# Substitutions in a minibinder against an AlpA-family transcriptional regulator

The starting design is an 81-residue minibinder that sits against its target mainly through its third helix. The target is an AlpA-family transcriptional regulator from Rhodobacterales, or possibly one domain of it.

Target: MTALTNSTAIPAEPPKFSPAALVPNALLRTPDVCAVTGMARPTLYEAMAKGIFPRPIKLGEKSSAWGAAEVNMWCAYRLAGKTEDQLKTLVIELTEARKHCA

Starting design: QKYEFNLSPKILRKIKNRVKREYRRLIRNGITDSEEIREIFRGIADEVAEELSELYPDLDEDDINDIYLFFMEVLIDLINQ

Binder Y68, L69, M72 and I76 cover a helical stretch of the target from R41 to K50, while binder N65 hydrogen-bonds to target T30, R41 and Y45. Binder D60, D62 and D63 pair with the target's basic loop residues R29 and K62. From the second helix, R38 and R42 reach target E46.

All structures and binding effects here are computed, not measured. Each mutant is built on and compared with the working design, the best so far. Substitutions are always in the binder.

## 1. N65→W + M72→H

N65 hydrogen-bonds to target T30, R41 and Y45, and M72 rests against target P42, Y45 and E46. The mutant is predicted to bind far worse, with no reliable placement on the target. Tryptophan may crowd a polar site, and histidine may suit the neighbouring surface poorly, but their effects cannot be separated.

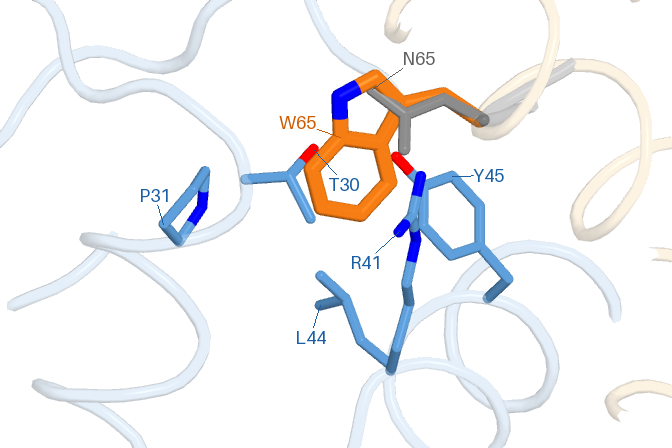
N65→W overlaid on the earlier pose near target T30, R41 and Y45, with the old side chain gray, the new one orange and target residues blue. These views use one predicted model apiece and draw its polar contacts as dashes; only those that persist from model to model count as bonds in the text.

## 2. Q1→D + L69→M

Q1 only grazes target R55, and L69 lies against target Y45. Predicted binding improves, and this becomes the working design. D1 makes no lasting contact, whereas M69 reaches target Y45, M48 and A49. Binder N6 also gains a hydrogen bond to the backbone of target E61. Methionine's longer reach is a plausible cause, though neither substitution is tested alone.

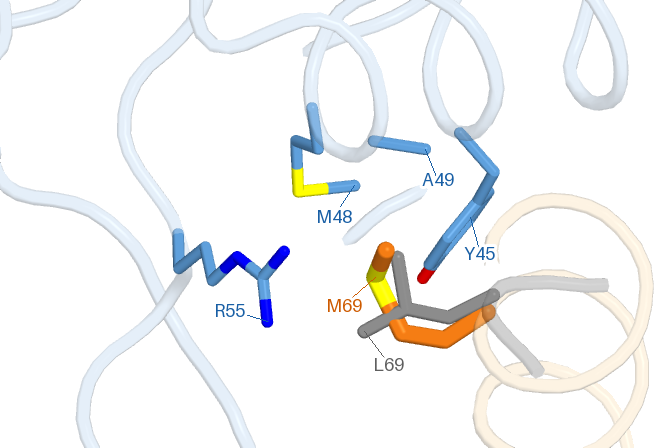
L69→M beside target Y45, M48, A49 and R55.

## 3. D63→H

D63 forms a salt bridge with target K62. With histidine, the binder is predicted to bind worse. H63 holds no steady contact, and binder N6 loses its hydrogen bond. Removing the lysine's charge partner probably loosens the hold on this target loop.

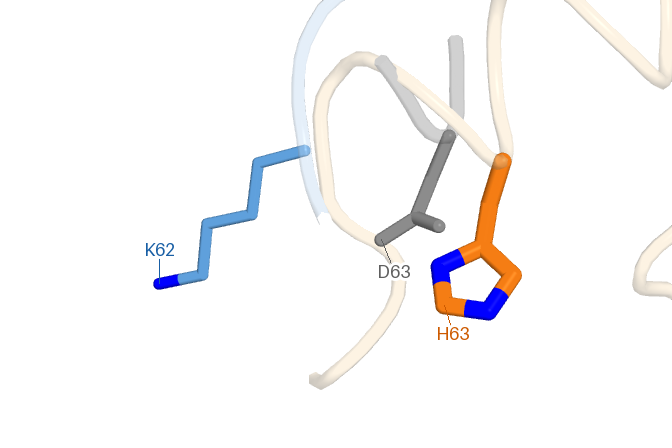
D63→H near target K62.

## 4. E61→W + D66→E

In the working design, binder E61 pairs with target R41, and D66 brushes target K58. The pair of substitutions is predicted to bind far worse. W61 leans on target P31, E66 stays marginal, and binder N65 loses its hydrogen bond to target Y45. New contacts elsewhere apparently fail to compensate for this and the missing salt bridge.

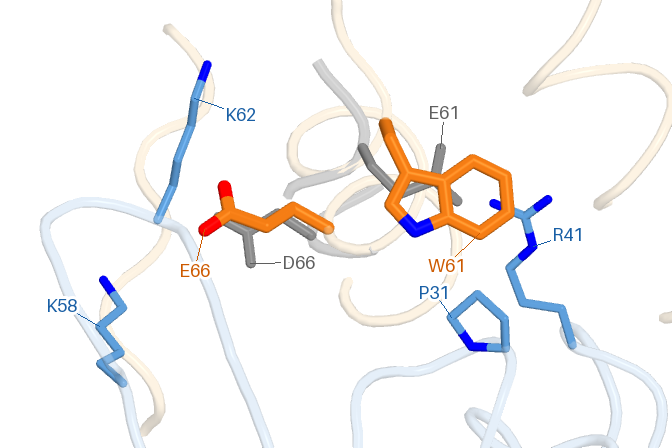
E61→W + D66→E with target P31, R41, K58 and K62.

## 5. N65→T + I76→V

N65 hydrogen-bonds to target T30 and Y45, while I76 touches target A49 and K50. Binding is predicted to be far worse, and the complex has no dependable arrangement. Threonine may be too short to replace the amide's bonds, although valine could also contribute.

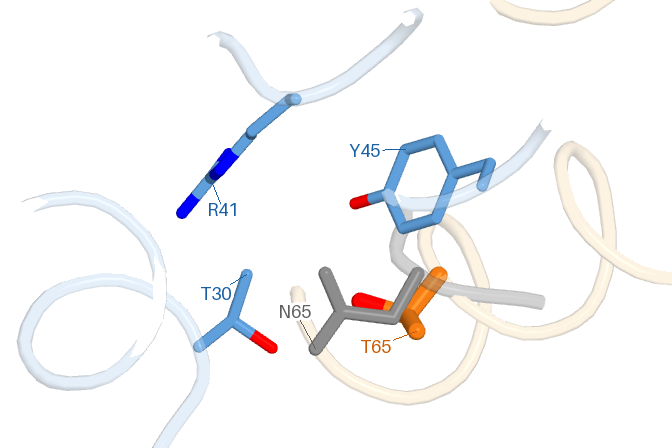
N65→T near target T30, R41 and Y45.

## 6. D63→E

This substitution lengthens the acid that pairs with target K62. The model predicts far worse binding. E63 finds no stable partner, and the hydrogen bonds from binder N6 to target E61 and binder D62 to target S63 disappear. Since charge is preserved, the site seems to need aspartate's geometry as well.

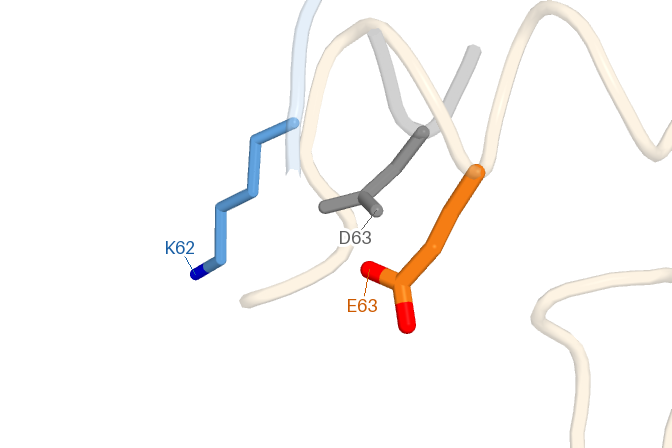
D63→E near target K62.

## 7. E61→R + D66→E

Binder E61 bridges to target R41, and D66 sits at the fringe of target K58. This mutant is predicted to bind far worse and cannot be placed with confidence. Arginine facing arginine is likely repulsive, but E66, shared with mutant 4, could contribute to both losses.

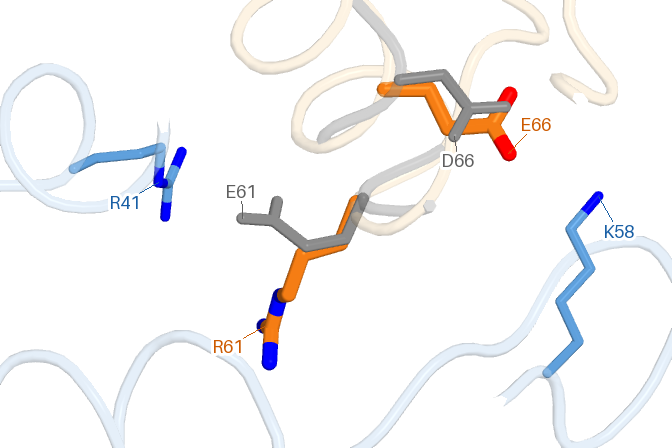
E61→R + D66→E with target R41 and K58.

## 8. D46→E + Y68→H

Binder D46 touches target P42, and Y68 lies across target R41, P42 and Y45. The prediction is far worse binding, without a trustworthy pose. A smaller, more polar ring may cover this patch poorly, though the longer acid may share the blame.

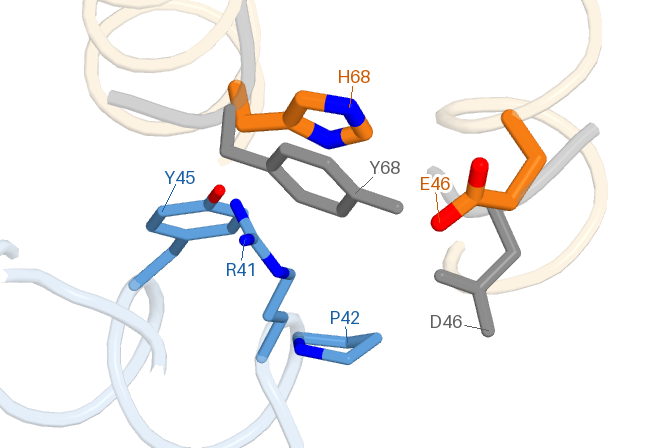
D46→E + Y68→H with target R41, P42 and Y45.

## 9. Y68→L

Here only the tyrosine spanning target R41, P42 and Y45 changes. Leucine is predicted to bind far worse, leaving the binder's position uncertain. Hydrophobicity alone thus seems insufficient. Tyrosine's flat ring probably fits against the arginine and proline in a way that a branched chain cannot.

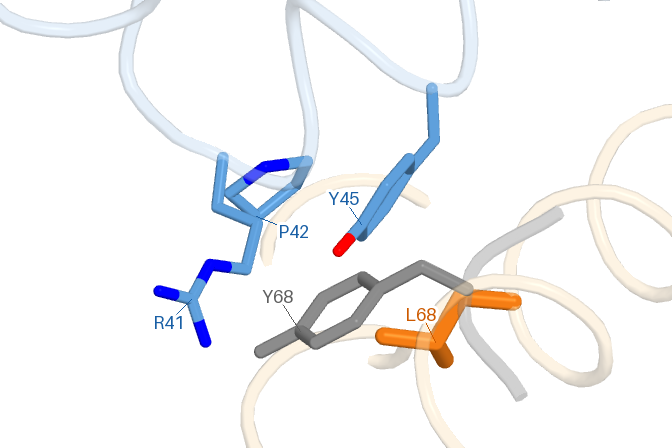
Y68→L beside target R41, P42 and Y45.

## 10. N65→Y + M69→Q

N65 bonds to target T30 and Y45, and M69 covers target Y45, M48 and A49. Together the substitutions give far worse predicted binding and no settled pose. Tyrosine may be too bulky for the polar site, and glutamine too polar for the nonpolar patch.

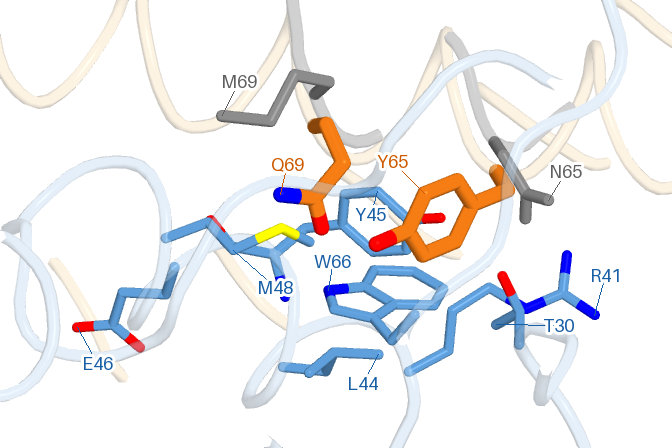
N65→Y + M69→Q overlaid on the earlier pose near target T30, R41, Y45 and M48.

## 11. Y3→R + E61→R

Binder Y3 contacts target P56 and hydrogen-bonds to target K58, while binder E61 pairs with target R41. The mutant is expected to bind far worse, and no convincing complex emerges. Both arginines introduce positive charge near basic target residues, so either could be repelled.

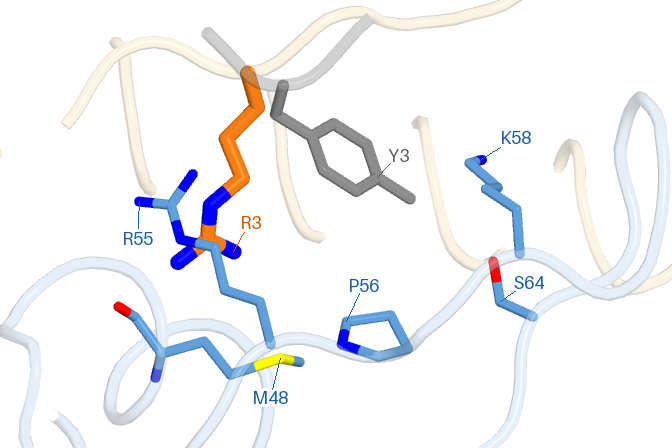
Y3→R overlaid on the earlier pose near target R55, P56 and K58.

## 12. M72→F

M72 rests on target P42, Y45 and E46. Phenylalanine is predicted to bind better and joins the working design. F72 touches the same residues, so the contacts alone do not explain the gain. A broad, rigid ring may fit the proline and tyrosine surfaces more closely than a flexible chain.

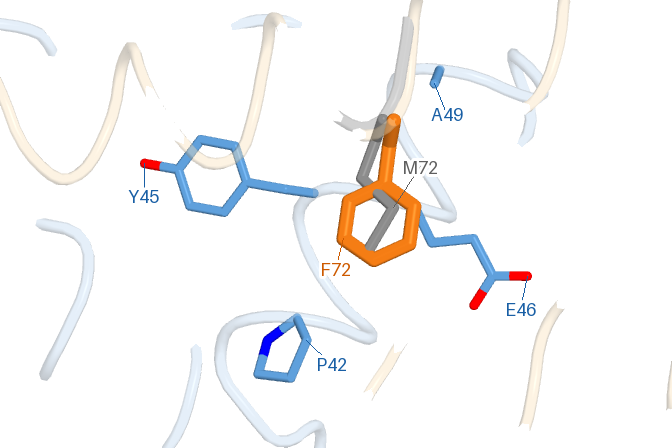
M72→F beside target P42, Y45, E46 and A49.

## 13. Y3→D

Y3 now leans on target K58. With aspartate, predicted binding is worse. D3 has no persistent contact, and binder N6 comes away from target K62. An opposite charge apparently does not replace the ring's contact with the lysine.

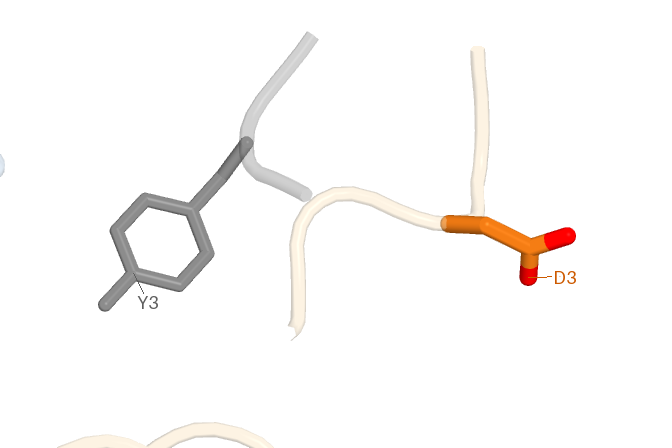
Y3→D with the earlier binder overlaid on the new pose, and no target residue near enough to draw.

## 14. Y68→W + M69→T

Y68 covers target R41, P42 and Y45, and M69 extends over target Y45, M48, A49 and R55. The mutant is predicted to bind far worse, with no credible docking. Tryptophan may overfill one site while short, polar threonine underfills the other.

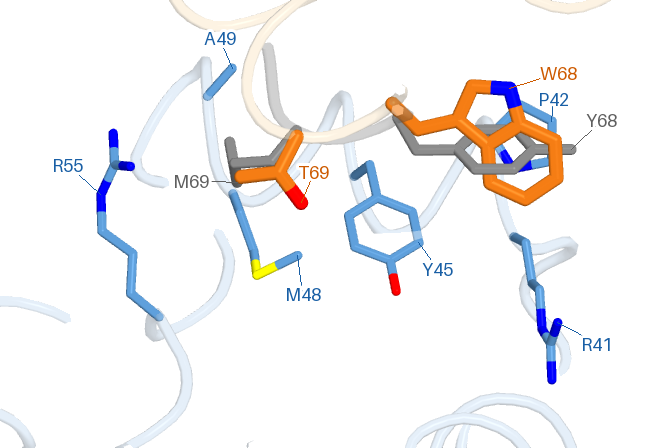
Y68→W + M69→T with target R41, P42, Y45, M48, A49 and R55.

## 15. N65→Q

N65 holds target T30 and Y45 by hydrogen bonds. Lengthening it by one methylene is predicted to make binding far worse. Q65 touches target Y45 and P56 but makes neither bond. The salt bridges from binder E61 to target R41 and binder D62 to target R29 also vanish, suggesting that asparagine's exact reach positions this end of the helix.

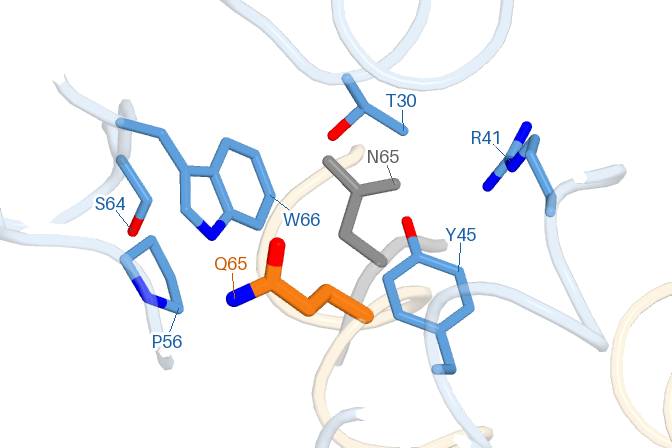
N65→Q among target T30, R41, Y45 and P56.

## 16. R38→F + I76→V

R38 forms a salt bridge with target E46 but lies near the like-charged target K50. I76 touches target A49 and K50. This combination is predicted to bind better and becomes the working design. F38 lies against target E46 and K50, V76 contacts only target A49, and binder N65 settles against target T30. Relief of charge repulsion may outweigh the lost salt bridge, though valine's share is unknown. Its acceptance here points to threonine as the likelier problem in mutant 5.

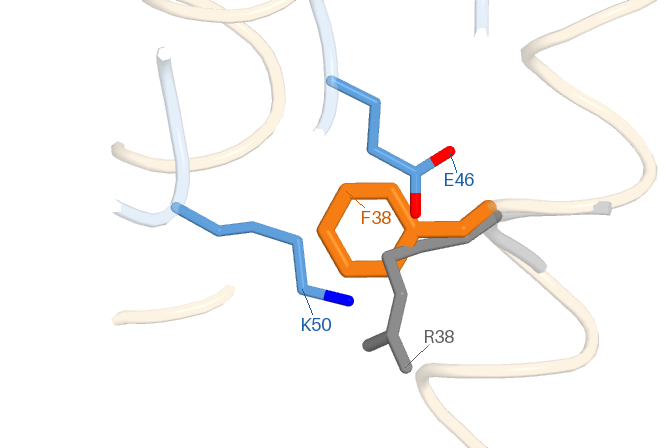
R38→F beside target E46 and K50.

## 17. F38→R + M69→L

F38 contacts target E46 and K50, and M69 spans target Y45, M48, A49 and R55. Restoring both starting residues gives worse predicted binding. R38 regains its salt bridge along with the unfavorable approach to target K50, and L69 reaches only target Y45 and M48. Either reversal could account for the decline.

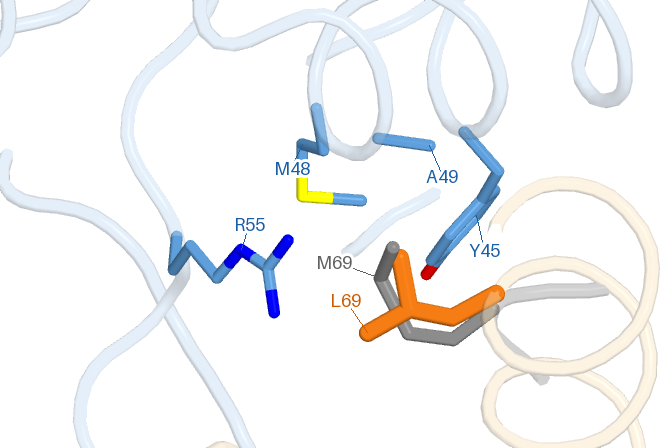
M69→L beside target Y45, M48, A49 and R55.

## 18. F72→E + E73→Q

F72 sits on target P42, Y45 and E46, while E73 pairs with target R55. The mutant is predicted to bind worse. E72 loses target P42 and brings negative charge close to target E46, and Q73 holds target R55 by a hydrogen bond in place of a salt bridge. Both changes plausibly cost something.

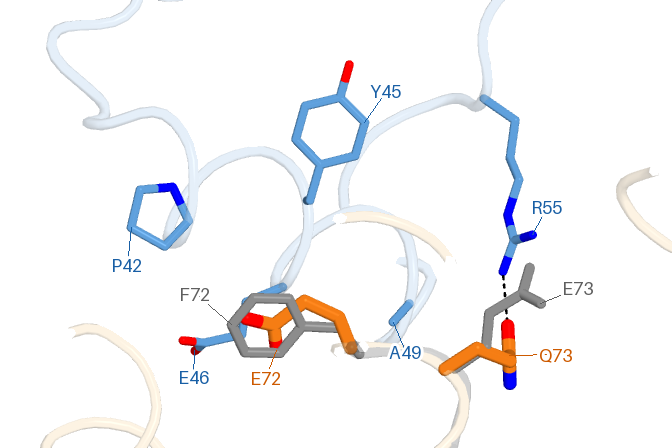
F72→E + E73→Q with target P42, Y45, E46 and R55.

## 19. A45→N

Binder A45, in the second helix, makes only slight contact with target P42. Asparagine is predicted to bind worse. It presses against that proline, while binder N65 loses close packing with target T30 and M69 loses target R55. The added bulk may nudge the third helix out of place.

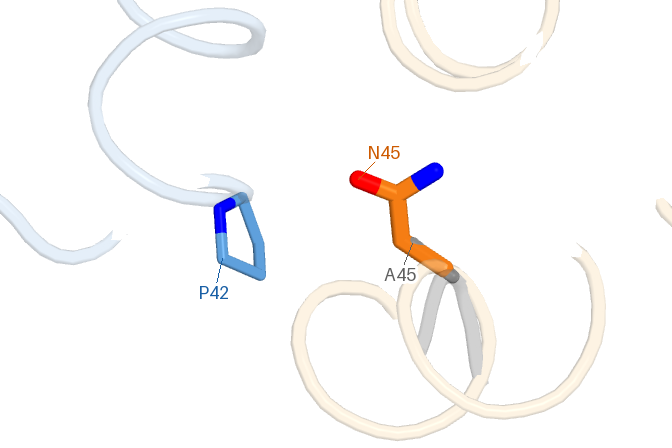
A45→N beside target P42.

## The final design

The best design is mutant 16, which carries Q1→D + R38→F + L69→M + M72→F + I76→V. It is predicted to bind far better than the starting design, with a confidently modelled interface.

Final design: DKYEFNLSPKILRKIKNRVKREYRRLIRNGITDSEEIFEIFRGIADEVAEELSELYPDLDEDDINDIYMFFFEVLVDLINQ

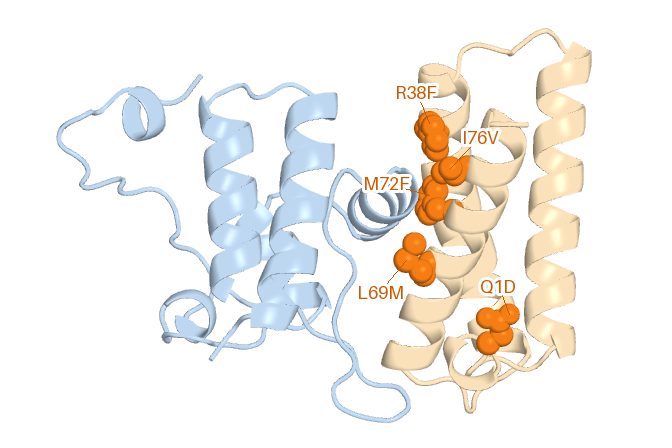
The final complex, with the target pale blue, the binder pale orange and side chains that differ from the start as orange spheres.

## What the target wants

The predictions favor aromatic and nonpolar cover over target P42, Y45, M48 and A49, supplied by binder Y68, M69 and F72. Phenylalanine at 72 is the only substitution shown to help on its own. Binder F38 and V76 are favored as a pair, near target E46, K50 and A49.

Beside this core, the predictions favor short, precisely placed polar groups: binder N65 for target T30, R41 and Y45, and binder D63 for target K62. In the modelled complex, binder acids D60, E61, D62 and E73 meet target K62, R41, R29 and R55, respectively, and binder R42 pairs with target E46.

The predictions argue against lengthening binder N65 or D63, even conservatively, and against replacing Y68, trading Y3 for a charged residue or enlarging A45 to asparagine. Less directly, they disfavor polar residues at binder positions 69 and 72, and positive charge facing the target's arginines and lysines.